Designing a minibinder against bacterial peptide deformylase

This site on bacterial peptide deformylase poses a problem of mixed chemistry. A long helix presents aromatic and aliphatic side chains, with polar and charged groups among and beside them. A binder must fit that surface while compensating for any hydrogen bonds to water that it displaces.

Target sequence: MFLSIPAIQQSLHFYLIYANLRAVLVIYMILPLTKIPTPSLHEPSQALTKDEILSPKIQKLIQDMIPTMYREKGIGLAAPQVGVNVKLCVIGKEAIPEDFFPKDSTKDLVLINPTYKRTGKRVVQETEGCLSVPGKQGKVKRYRQVHVDALDEQGNPLSFEAGGYLAHVAQHETDHLNGIVYIDKAETIWEIE

The starting binder, 90 residues in three helices: QGFMTEEQARIRAERRRFAIKELSKLIRYLDGLIREYKENGGDPEVIRIAEEFRAEAVKAREIVRRDENPYHLEDSLDRLFERLYKRAFQ

Predicted complex (target, then binder):
């Protein structure tokens, strides 16, 4: 008597194989977070040269930071937050306005060696949280508008004006690269439940 | 070469070893399953898709062994699963 394995049972086996394979890859790709009070979070990070940016190590770090940001549900992520004290951060496309000029607004933004200067007089207070300061939030005043100078993921110059939410996030992430965590600037800090 | 903290590098190495171990287990499981299907008259297209999953798992293990990012494999895995799904429910 000949018996065939049903197609539905075969599909369930391979669904489980697929799910396990994807889960294993995700575990490997996600970088461990650095959290307060780790001293390196308050240390200025090292600027990167173009040769360093193009190196396999920095390109891999960029590739690993983006999924880490999303897995941890962050709007941005700075390299010190994953234990690498270099001047590199990423900002999720959710924070980027549709009319963003120098880069495709549908893609995550990579900033290397960023600096910012205010370009308007208004200061805006927002509630901030940080992946490196779990269980807390704080009220932080930041410039409503800034000019950002940086390098992109290919080491090319990247300069733009940022307002609103992007300005707030860009200042938050750039501050990390200078050893400044939002709780250092916050006027009030509270626990979240 | 020493950008990561010692703690972060240790965690990364542990995850790499874990991924290699689990991928090796998946490859062995796939080998057994493919053999069982061939011996019991399994659907030839399902067997071929299973062999492609095995090839992707081998490729992933090699990428992880080189301490490289296997992110680009996600699309190929999704396409393989879609082929399997269509075969099972046609």

All structures and binding outcomes here come from computation, and none has been measured. Edits always refer to the binder, and target residues are labelled as such. Each design is compared with the working design, the best so far.

1. The D67G variant is predicted to bind about as tightly as the starting binder. In a binder loop, D67 hydrogen-bonds to target Y28. Glycine gives up that bond but makes a backbone hydrogen bond to target K60, which may compensate. The starting binder remains the working design.

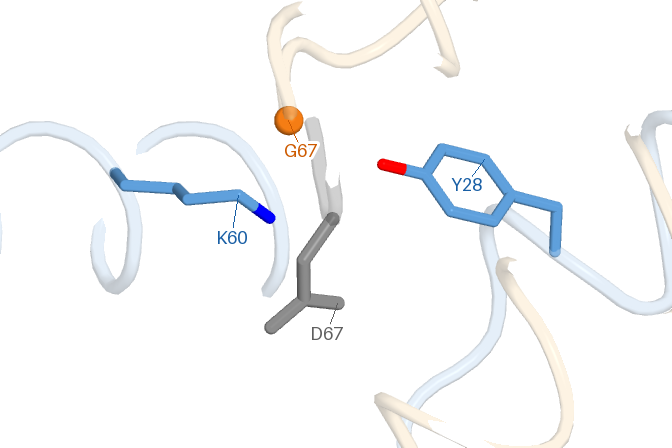
D67G beside target Y28 and K60, with the old side chain gray, the new one orange and target residues blue. Each close-up shows one of several predicted models, with close polar atoms joined by dashes; the text follows the consensus of the predictions, so the two can differ.

2. The Y37I form performs better in the model. On binder helix 1, tyrosine lies against target Q10 and F14, whereas isoleucine touches only the latter. A compact, nonpolar side chain may suit that ring better, although binder D67 and F89 also gain contacts, with target K60 and S11 respectively. Y37I is carried forward.

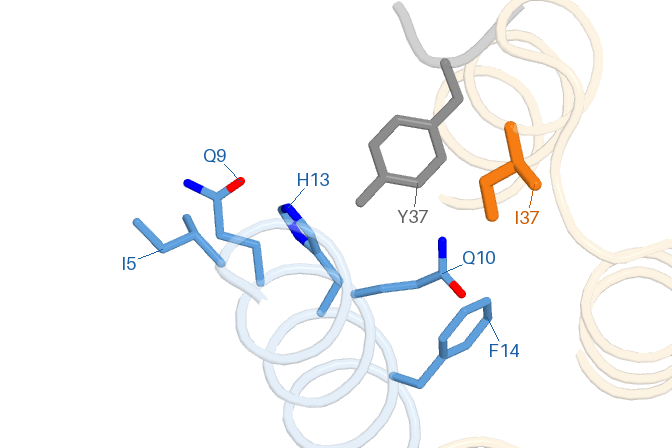
Y37I with target Q10, H13 and F14.

3. The E74L variant gains predicted affinity. The glutamate, on binder helix 3, forms salt bridges with target R22 and R71; leucine simply rests against target R22. Salt bridges do not always repay the cost of stripping water from a charge, and leucine may cover the arginine's hydrocarbon stem more cheaply. E74L joins the working design.

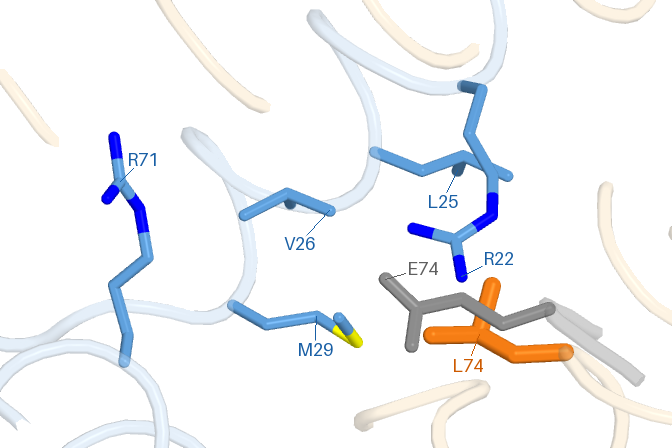
E74L with target R22, M29 and R71.

4. Q1D with E22L counts as neutral for predicted binding. Neither residue at binder position 1 holds a steady contact. On helix 1, L22 keeps the glutamate's contacts with target L21 and V24 and adds target N20, but binder A19 and L77 each lose an interaction, perhaps cancelling any benefit. Neither edit is kept.

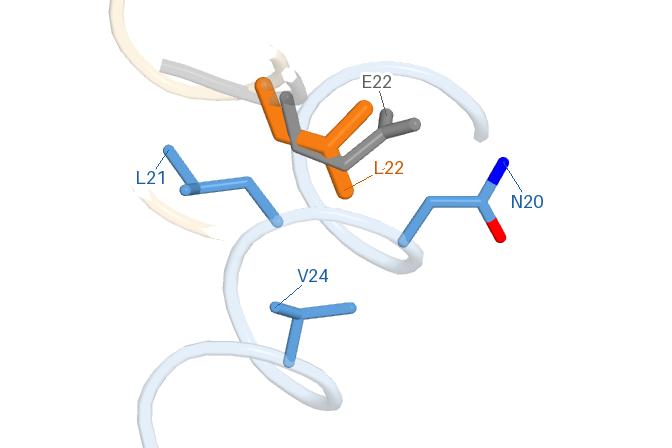
E22L with target N20, L21 and V24.

5. For F18A, the computed effect on binding is negligible. The phenylalanine on helix 1 only grazes target V24, as does alanine, so the ring appears to contribute little here. The working design keeps F18.

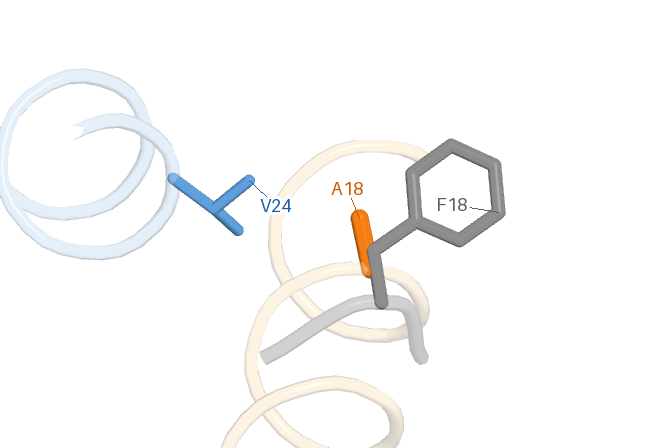
F18A beside target V24.

6. The R16W variant is expected to bind about as tightly as the working design. Both side chains lean from helix 1 onto target Y28. Arginine already offers a flat group and a hydrocarbon stem to that ring, and tryptophan apparently does no more. R16 stays.

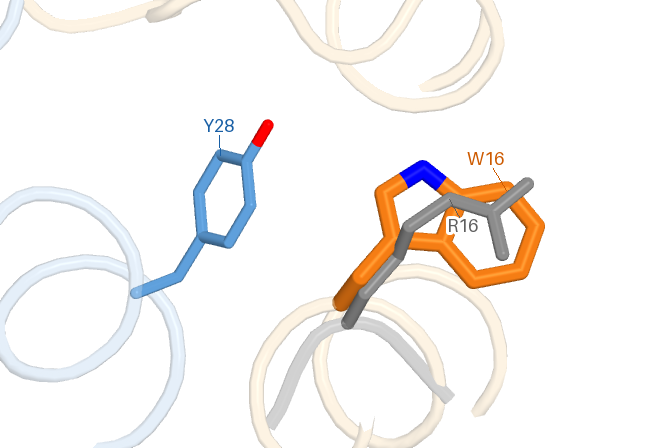
R16W beside target Y28.

7. The form carrying G2S, M4L, E14Q and E22L outperforms the working design in the prediction. L22 again spans target N20, L21 and V24, while binder L4 brushes target L31 and P32. Binder S2 and Q14 make no lasting contact, but binder F3 now meets target I58. No single edit can be credited, particularly as E22L brought no net gain in design 4. All four are carried forward.

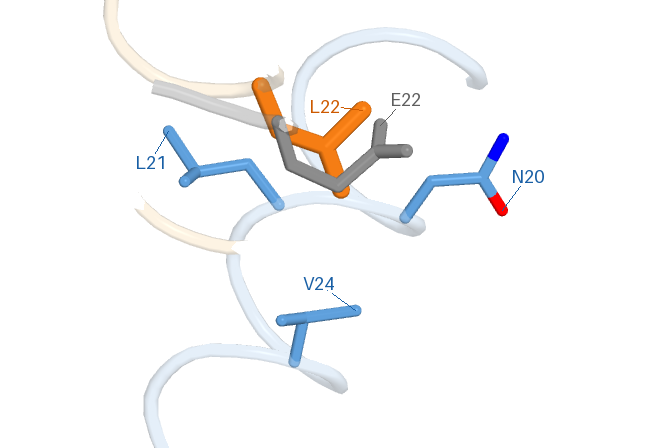
E22L with target N20, L21 and V24.

8. The variant with Y29E, D67L, Y85E and A88L loses predicted affinity. Binder Y29, on helix 1, covers target H13, F14 and I17, and glutamate retains only the last. On helix 3, E85 abandons target S11 and F14, although L88 reaches that serine. Binder L67 cannot keep the side-chain hydrogen bond to target Y28, and the binder shifts position. Replacing rings with charges around target F14 is a plausible cause. The edits are dropped.

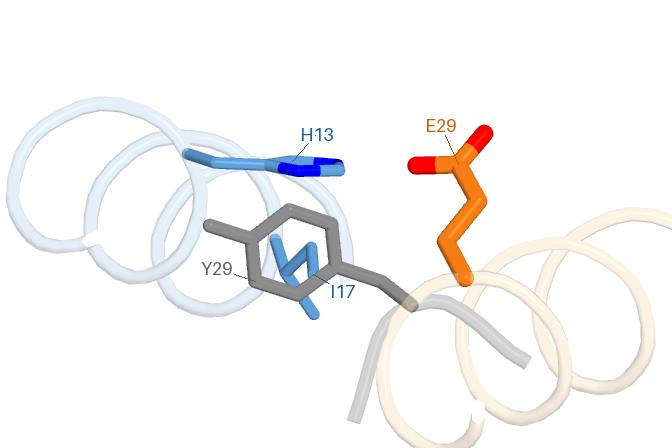
Y29E near target H13 and I17, with the old binder laid onto the new pose.

9. Together, Y29Q, E36S, N69Y and Y85V are a setback for modelled binding. Binder N69, in the loop before helix 3, hydrogen-bonds with target M29, Q63 and D64; tyrosine trades these bonds for packing. Binder V85 no longer reaches target F14. Either loss could matter, whereas Q29 stays engaged and position 36 stays off the interface. The working design is unchanged.

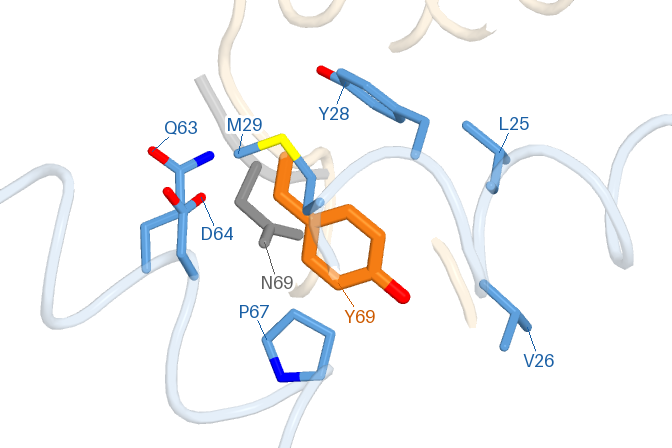
N69Y with target L25, M29, Q63, D64 and P67.

10. F18A with I37Y has essentially no computed effect on binding. Alanine loosens the contact with target V24, and neither residue at binder position 37 now touches the target steadily. The earlier advantage of isoleucine may therefore depend on its surroundings. F18 and I37 remain.

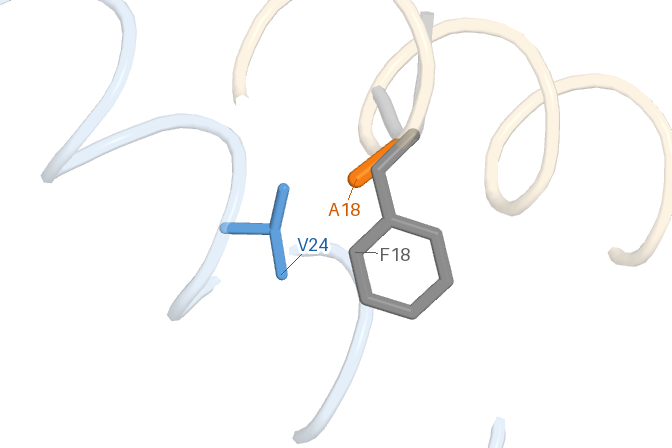
F18A beside target V24.

11. The variant with L4M, K25R, Y85W and F89H is predicted to bind less tightly than the working design. Binder positions 4 and 25 change little, and W85 keeps the tyrosine's contacts while adding target Y15. Binder F89, however, covers target Q10, S11 and F14, whereas the more polar histidine only skims the serine. That is the likeliest cost, though it is not isolated. The set is discarded.

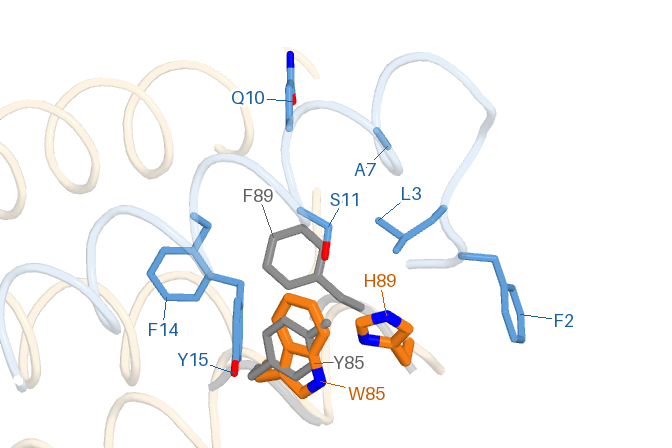
Y85W and F89H with target Q10, S11, F14 and Y15.

12. The form with P70W and L74Q performs worse in the model. Tryptophan keeps the loop's contacts with target Y28 and M29 and adds target L25, while glutamine hydrogen-bonds to target R22. Nearby, though, binder E68 and N69 lose hydrogen bonds to the target. Removing the rigid proline may disturb the loop, and a polar residue at 74 may undo the benefit of leucine. Neither edit is kept.

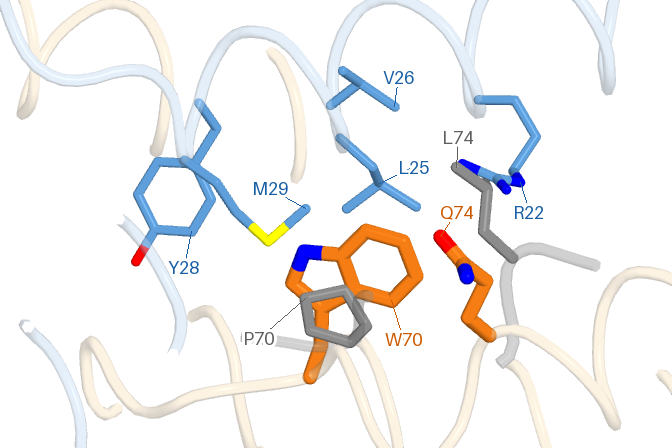
P70W and L74Q with target R22, L25, Y28 and M29.

13. The L26Y variant loses computed affinity. Leucine on helix 1 nestles against target I17 and L21. Tyrosine hydrogen-bonds to target N20 but leaves target I17, and the binder shifts, losing contacts with target I27 and P32. The ring is probably too large for this spot, and its new hydrogen bond does not compensate. L26 stays.

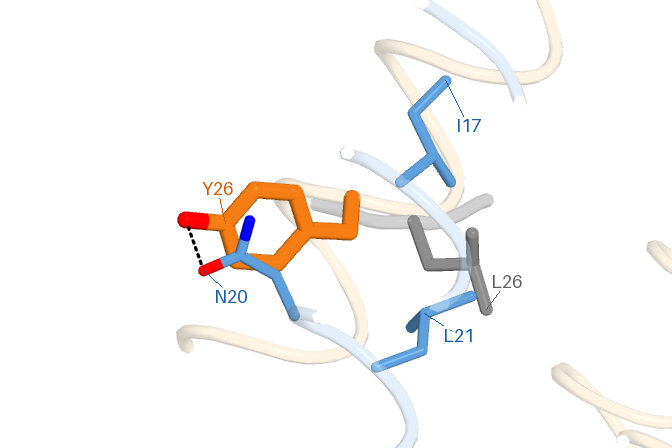
L26Y near target I17, N20 and L21, with the old binder laid onto the new pose.

14. Combining F53W, N69G, Y71W and Y85R is a large setback for predicted binding. On helix 2, W53 preserves contact with target F14 and Y18. Binder G69, however, loses the asparagine's hydrogen bonds, W71 leaves target I66, P67 and Y70, and R85 lets go of target S11 and F14. Weakening two separate patches at once may explain the size of the loss. The edits are dropped.

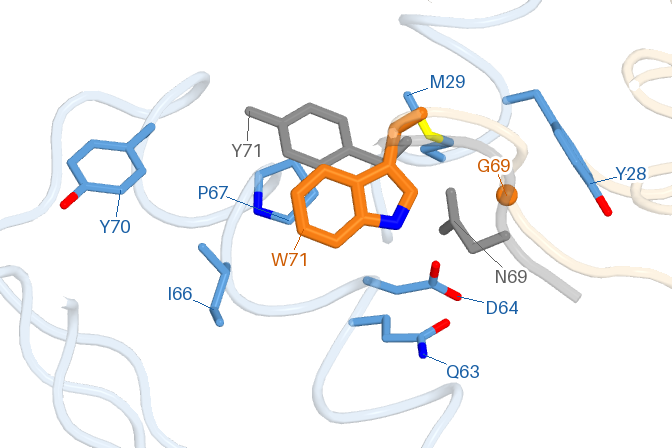
Y71W and N69G with target M29, Q63, D64, I66, P67 and Y70.

15. For A88M, the modelled effect on binding is neutral. Alanine on helix 3 has no steady partner, and methionine only just reaches target F14, probably burying too little surface to matter. A88 is retained.

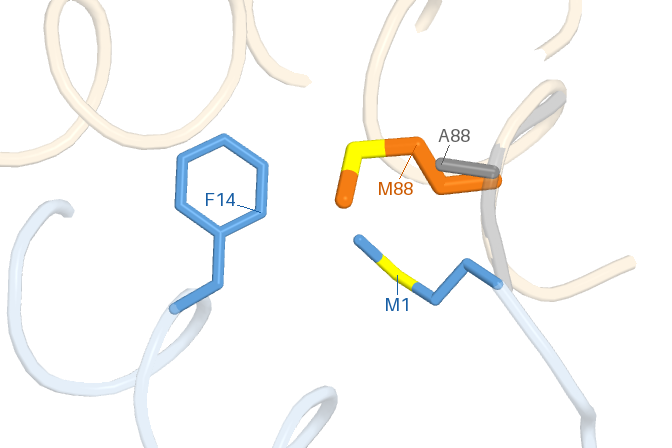
A88M with target M1 and F14.

16. The variant with A19G, L30F, E36G and D67N is expected to bind less tightly than the working design. Binder F30 makes fuller contact with target F14, and N67 preserves the bonds to target Y28 and K60. Elsewhere, binder F3 leaves target I58 and binder L26 leaves target L21. The contacts give no clear cause, but two glycines may destabilize helix 1. None of these edits is kept.

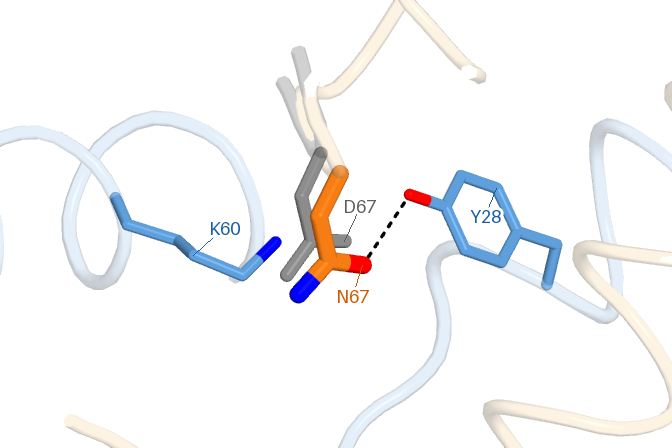
D67N with target Y28 and K60.

17. The form with Q1D and Q8E performs better in the prediction. At the binder's amino terminus, aspartate turns a simple contact with target K57 into a salt bridge, while E8 lies against target P32 as glutamine does. The bridge is a plausible source of the gain, and it was absent when Q1D appeared in the neutral design 4, but the two edits are not separated. Both are carried forward.

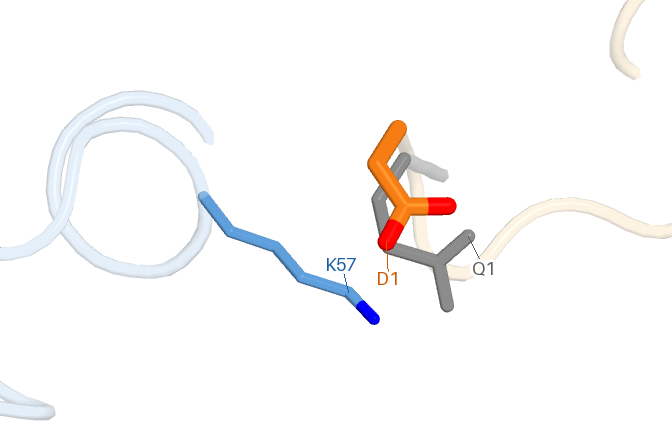
Q1D beside target K57.

18. The variant with S2G, L22K, L74E and Q90L loses a great deal of predicted affinity. Binder K22 keeps target V24 but gives up target N20 and L21. Binder E74 restores the salt bridges to target R22 and R71, positions 2 and 90 lose only glancing contacts, and the binder shifts. Exchanging two interface leucines for charges is the likely cause, consistent with design 3. The edits are discarded.

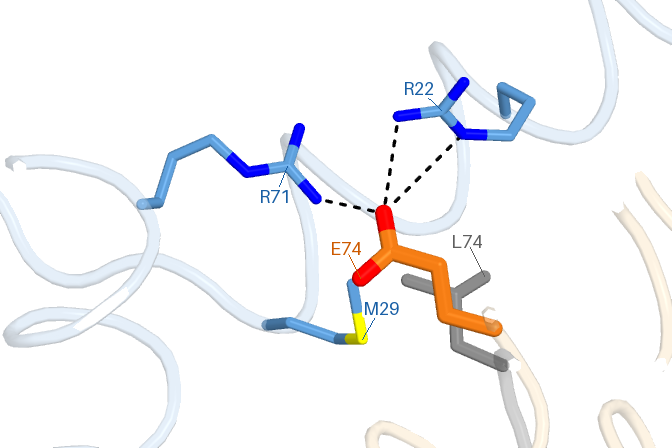
L74E with target R22, M29 and R71.

The best overall is design 17, which carries Q1D, G2S, M4L, Q8E, E14Q, E22L, Y37I and E74L. It is predicted to bind far better than the start, and its interface is modelled with confidence.

Final sequence: DSFLTEEEARIRAQRRRFAIKLLSKLIRYLDGLIREIKENGGDPEVIRIAEEFRAEAVKAREIVRRDENPYHLLDSLDRLFERLYKRAFQ

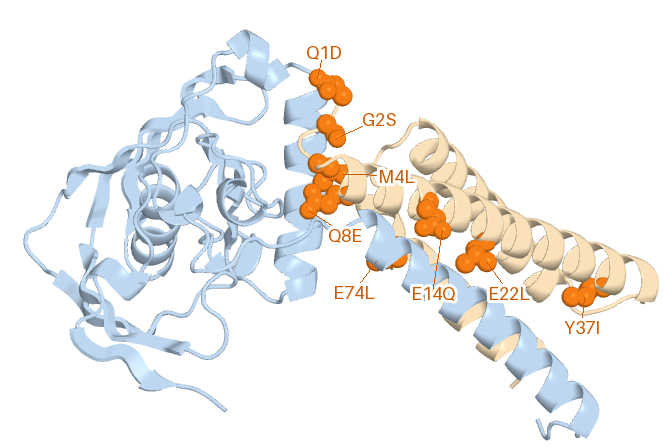
The final complex, with the target pale blue, the binder pale orange and side chains that differ from the start as orange spheres.

The predictions favor a binder that covers the target's long helix with nonpolar side chains. Aromatic rings at binder positions 29, 53, 81, 85 and 89 surround target F14, while leucines at 22, 23 and 26 cover the stretch from target I17 to V24. Single edits give the firmest lessons: leucine is preferred to tyrosine at 26, and to glutamate at 74, even opposite target R22.

Polar groups are favored where they have specific partners: binder D1 with target K57, binder N69 with target M29 and D64, and binder D78, which was never varied, with target Y18 and R22. Binder P70 and Y71 add packing around target M29. Positions 16, 18, 67 and 88 each tolerate the single edit tried.

The predictions argue against extra bulk at 26 and against restoring the charge at 74. Less certainly, because the edits came in groups, they disfavor lysine at 22, replacing Y29, Y85 or F89, disturbing positions 69 to 71, and putting glycines into helix 1.